Redesigning a minibinder for Hydra ARL2-binding protein

The target was ADP-ribosylation factor-like protein 2-binding protein from Hydra vulgaris.

Target sequence: MSAEQKEELLDEFLCNKPTPSNTQDKFFDSVIGFIEDIVVHPDFQHKQTNFLDKYCHEFEHCEENKLIYTPIFNEYVSMIEKHIESELVLRLPKFDMSEFMKILPARRNEVSEELFEMLLSLTDFLIFKELILDHKSYRDGKVADLSFGLTVTSFRKH

Starting binder sequence: NNKRILKKEIKQLLLELQVAMRKKGKKLSKDFVEYIRKSIKNDDITEEKLKEMYDILQEIKEAQ

Every structure here was predicted, and every outcome rests on a model's score for the interface, not on measurement.

The first variant, Q12->N + L13->T + S29->I, was inferior to the starting design by the score. The new isoleucine, in a binder loop, rested against target E12, while positions 12 and 13 made no lasting contact. The binder shifted, and its E16 lost a hydrogen bond to target Q45. The starting design remained the current lead.

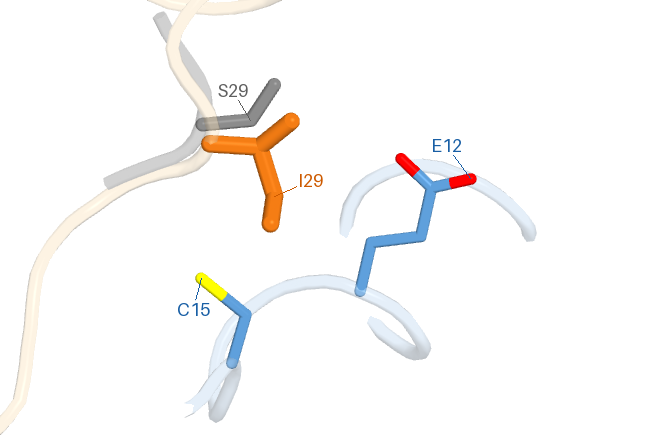
S29->I near target E12 and C15, with the old binder overlaid on the new pose, the old side chain gray, the new one orange and target residues blue. Dashes in these pictures mark polar contacts in a single prediction; only those that persist from model to model count as bonds in the text.

With V19->I + K30->F, the modelled interaction got much weaker. Binder V19, in helix 1, had nestled against target E36 and V40, whereas K30, in helix 2, had no stable partner. The variant could not be placed reliably. A larger residue at 19 may have crowded the site, but the phenylalanine could also have been responsible.

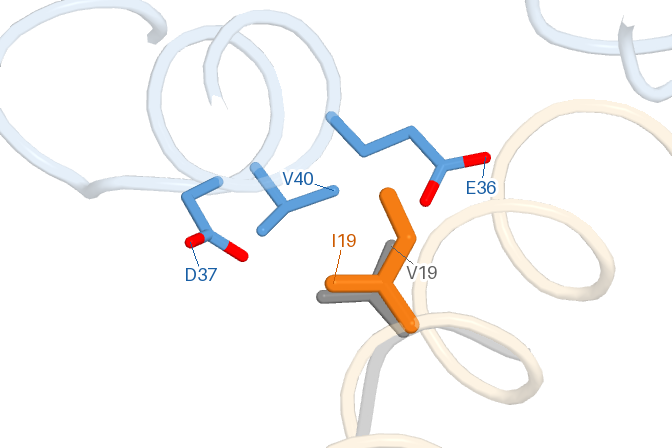
V19->I overlaid on the earlier pose, with target E36, D37 and V40.

I5->V + E9->Q left the score essentially unchanged. In a shifted pose, the valine in helix 1 gained contact with target Y138, while the glutamine gave up the glutamate's salt bridge to target R156 and only grazed Y138. Either that bridge mattered little or the new packing offset its loss. Neither replacement was kept.

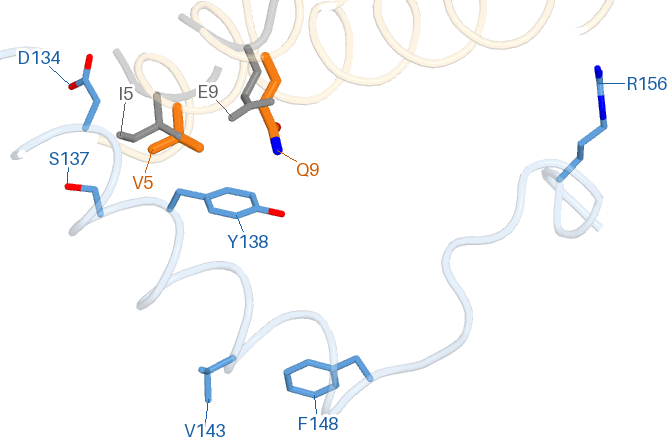
I5->V + E9->Q, with target residues including Y138 and R156.

I5->V + S29->D + K30->E also scored level with the current lead and was set aside. The valine again met target Y138, and both acidic residues stayed clear of the target. Even reversing the charge at binder position 30 appeared tolerable.

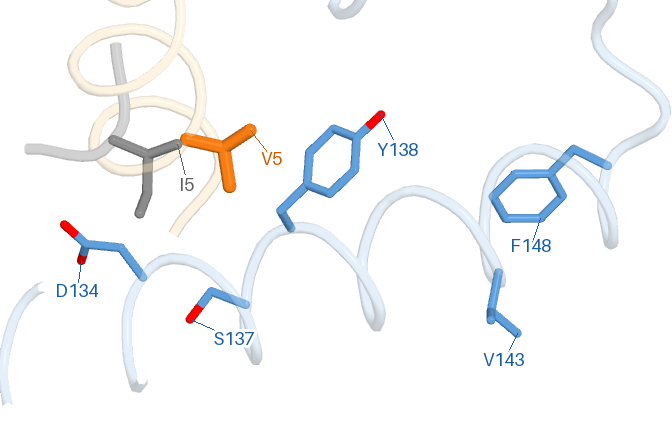
I5->V, with target D134, S137, Y138, V143 and F148.

R37->N + E47->A was far inferior by the score. Binder R37, in helix 2, had formed salt bridges with target E113 and E114. The shorter, neutral asparagine still touched E113 but made neither bridge, and as the binder moved, its K11 lost a bridge to target E117. Position 47, in helix 3, had no regular contact, so the missing arginine was the likelier cause.

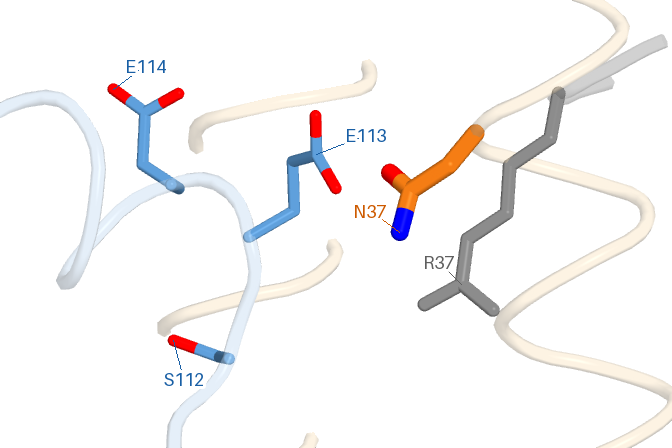
R37->N, with target S112, E113 and E114.

K11->F + K23->M greatly weakened the modelled interaction. These helix 1 lysines had paired with target E117 and D37, respectively, and without them no dependable pose emerged. Hydrophobic side chains cannot balance carboxylate charges, which plausibly explained the loss, although the two replacements could not be judged separately.

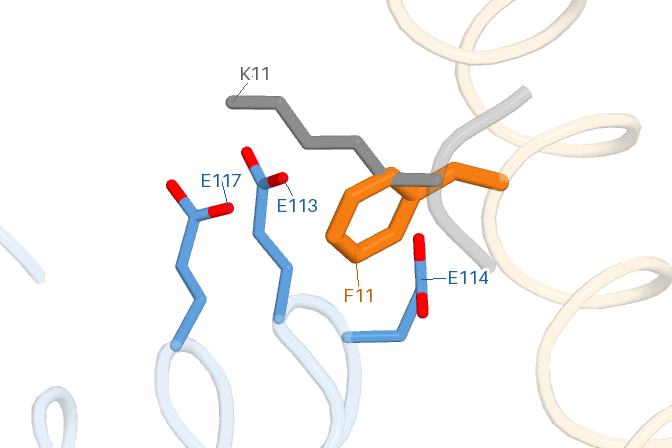
K11->F, with target E113, E114 and E117.

The score hardly moved for L6->V + L15->I. Isoleucine preserved the leucine's packing against target V40 and added E114, while the valine merely brushed target F148. Binder K11 gained contact with E114, but binder Q18 lost its hydrogen bond there. The gains and losses seemed to cancel, and the current lead stayed.

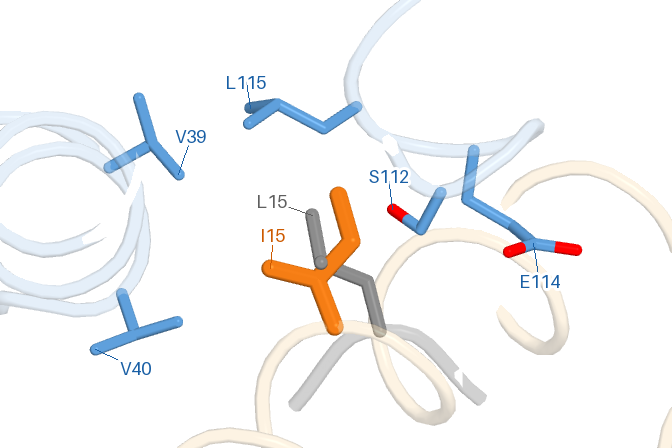
L15->I, with target V39, V40, S112, E114 and L115.

N2->S + K8->I + L28->F proved inferior by the score. Binder K8 had only skimmed target L131 and D134, and isoleucine instead leaned on Y138. The loop phenylalanine made just glancing contact, and position 2 made none that lasted. In the altered pose, binder L15 left target V40 and binder R22 lost its hydrogen bond to the target G33 backbone, perhaps outweighing the new packing.

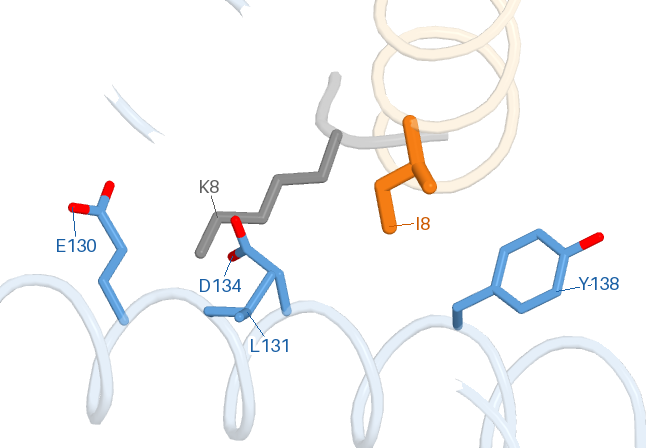
K8->I, with target E130, L131, D134 and Y138.

For L15->M + K30->M + E47->S, the modelled interaction became far weaker. Only L15 had consistently touched the target, at V40, so flexible methionine may have fitted there less well than a branched side chain. With no trustworthy pose to inspect, that remained a guess.

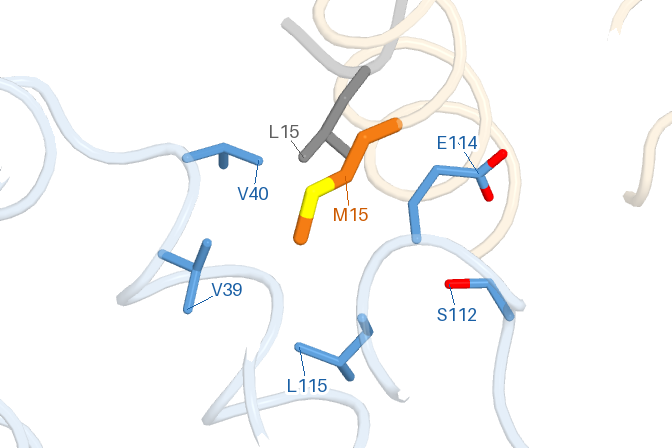
L15->M, with target V39, V40, S112, E114 and L115.

R37->E + Q58->L made the modelled interaction weaker. The glutamate hydrogen-bonded to the backbone of target E113, but replaced the arginine's two salt bridges with a close approach of like charges. The binder's K11 bridge to target E117 disappeared again, and position 58 stayed off the interface. This loss was smaller than with the asparagine variant, suggesting that the arginine's absence mattered more than repulsion.

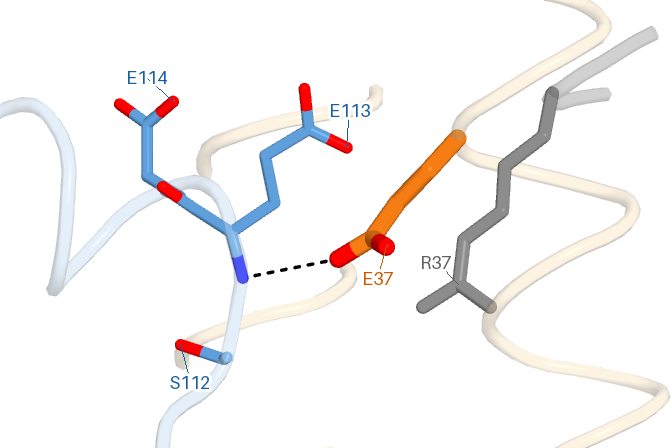
R37->E, with target S112, E113 and E114.

E9->Q + S29->P was superior by the score and became the current lead. The pose shifted, and binder position 9 exchanged its salt bridge to target R156 for a hydrogen bond to S147. Proline made no persistent contact, though it may have stiffened the loop. Since E9->Q had brought no gain alongside I5->V, glutamine alone could not be credited.

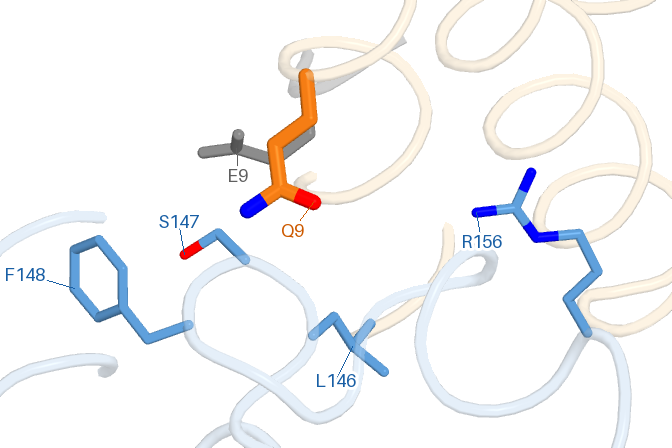
E9->Q, with target L146, S147, F148 and R156.

Q18->T + Y54->T scored about the same as the current lead and was not retained. The shorter threonine at 18 lost the hydrogen bond to target E114 and scarcely reached E36, while position 54, in helix 3, had no stable contact before or after. Binder R22 gained packing against target G33. The Q18 hydrogen bond therefore looked dispensable.

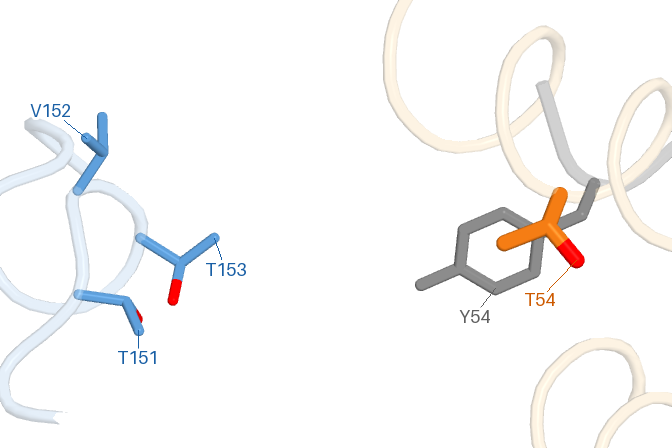
Y54->T, with target T151, V152 and T153.

With K8->Y + M21->L, the modelled interaction got stronger, and both replacements were carried forward. In the current lead, binder K8 had formed salt bridges with target E130 and D134. Tyrosine instead lay against D134, H135 and Y138 and hydrogen-bonded to H135, while neighbouring binder R4 and I5 repacked. A broad ring with a polar tip may suit this partly aromatic surface, offering a hydrogen bond that the earlier isoleucine could not. L21 had no consistent target contact, but an indirect contribution remained possible.

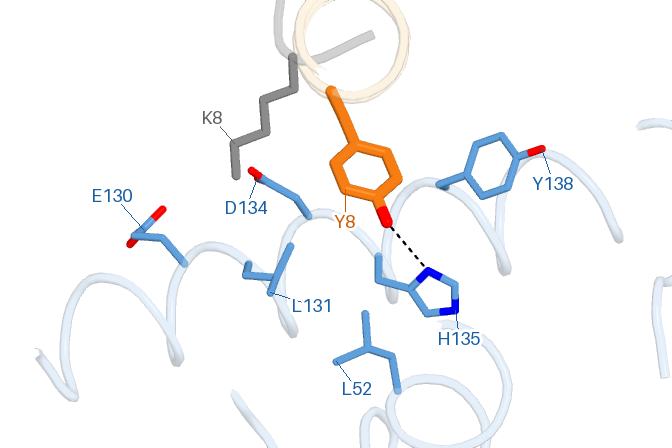
K8->Y, with target residues including D134, H135 and Y138.

L15->V + K23->R + R37->H came out far inferior by the score. Binder L15 now lay against target E114 and L115, and the smaller valine reached only E114. Arginine at 23 preserved the bridge to target D37. Histidine, usually uncharged, made hydrogen bonds to target E113 and E114 in place of salt bridges, and binder K11 lost target E117. Reduced packing and lost charge pairing could both have contributed.

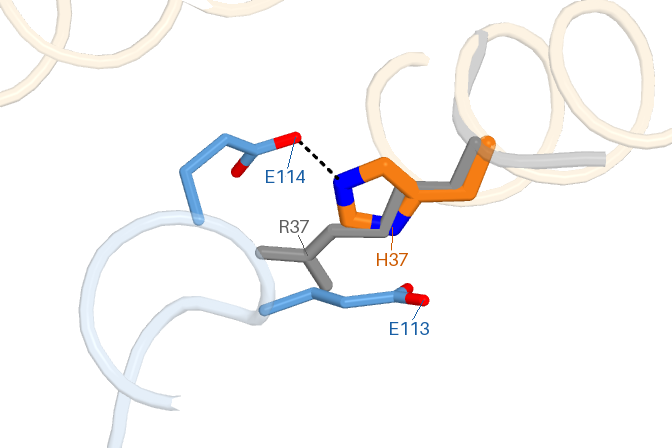
R37->H with target E113 and E114, the old binder overlaid on the new pose.

Q9->N + R37->G sharply weakened the modelled interaction. Binder Q9 had by then settled against target Y138, and the shorter asparagine might not have reached it. Glycine removed the side chain that bridged target E113 and E114, and it also tends to destabilize helices. The model found no convincing placement, so these explanations stayed tentative.

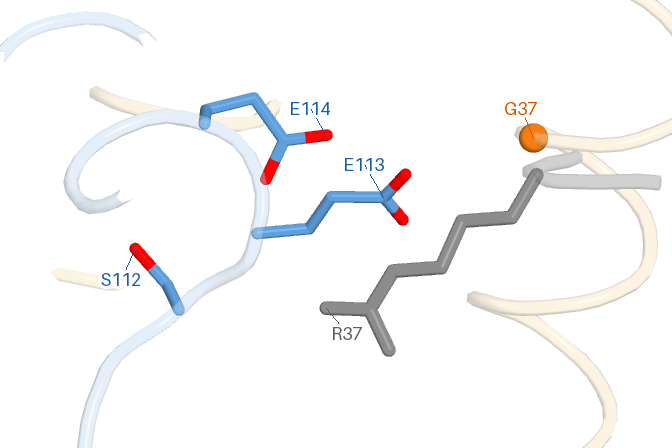
R37->G, with target S112, E113 and E114.

By the score, K11->R + Q18->H was much inferior. Despite keeping the positive charge, arginine lost the lysine's salt bridge and only brushed target E114 and E117. Histidine moved position 18's hydrogen bond from target E114 to E36, and the pose shifted. Because that E114 bond had seemed expendable, suspicion fell mainly on position 11, where geometry might matter as well as charge.

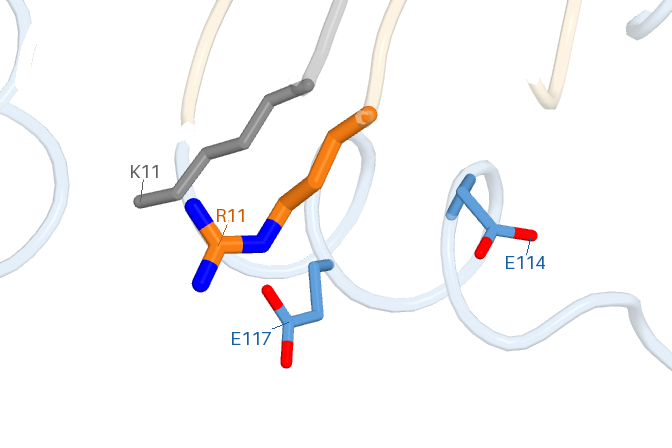
K11->R, with target E114 and E117.

P29->S + E59->A + A63->R strengthened the modelled interaction and became the current lead. None of these positions had held a target contact in the preceding lead. Now the restored serine packed against target F13 and made a backbone hydrogen bond with it, while binder K27 bonded similarly to target C15. In helix 3, A59 met target L10, and R63 lay along L10 and E7, forming a salt bridge with E7. Binder L21 and F32 also reached target L14 and F13, respectively. Serine had not made these contacts in the starting design, so the helix 3 replacements probably helped recruit this segment, perhaps aided by removing proline, which lacks a backbone NH.

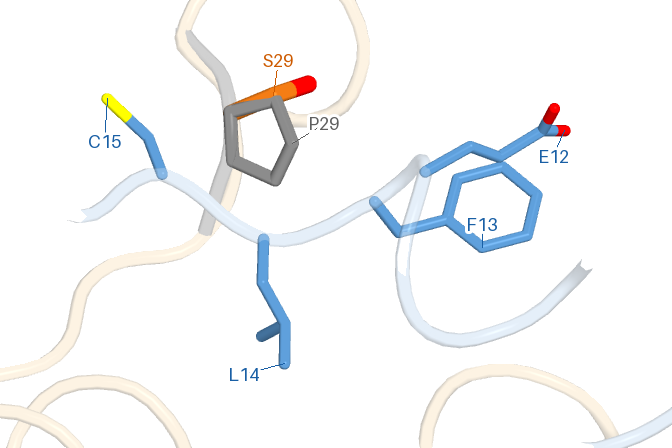
P29->S with target E12, F13, L14 and C15, the old binder overlaid on the new pose.

That variant was the best overall, far superior to the start by the score and with a confidently predicted interface. Its net replacements were K8->Y + E9->Q + M21->L + E59->A + A63->R.

Final binder sequence: NNKRILKYQIKQLLLELQVALRKKGKKLSKDFVEYIRKSIKNDDITEEKLKEMYDILQAIKERQ

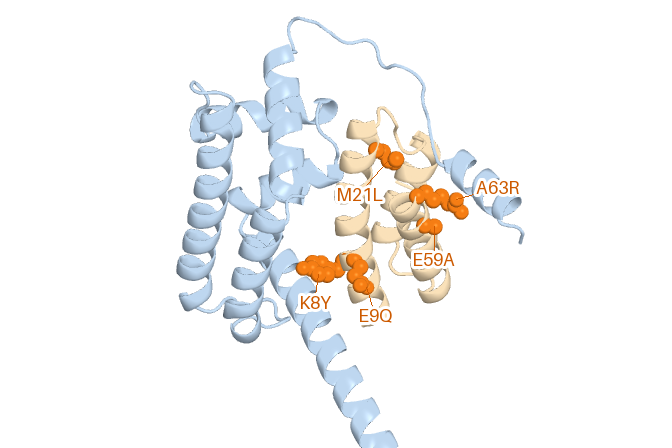
The whole final complex, with the target pale blue, the binder pale orange and side chains differing from the start as orange spheres.

The predictions favored positive side chains facing this target's acidic surface: binder R37 and K41 at target E113, with R37 also reaching E114, binder K11 at target E117, R22 and K23 around target D37, and R4 at target D134. Between these, they favored branched hydrophobic residues, with leucine at binder position 15, where isoleucine was tolerated earlier, and valine at 19 against target V40.

They also favored tyrosine at binder position 8 against target H135 and Y138, with glutamine beside it at 9. At the target's N-terminal segment, the preferred combination was a binder loop able to make backbone hydrogen bonds, small A59, hydrophobic L21, F32, I56 and I60 covering target L10, F13 and L14, and R63 pairing with target E7.

The clearest changes to avoid were replacements of binder R37 or K11, even arginine for that lysine. Methionine or valine at 15 and isoleucine at 19 also looked risky. All these replacements came with others, so their individual effects on predicted binding remained inferences.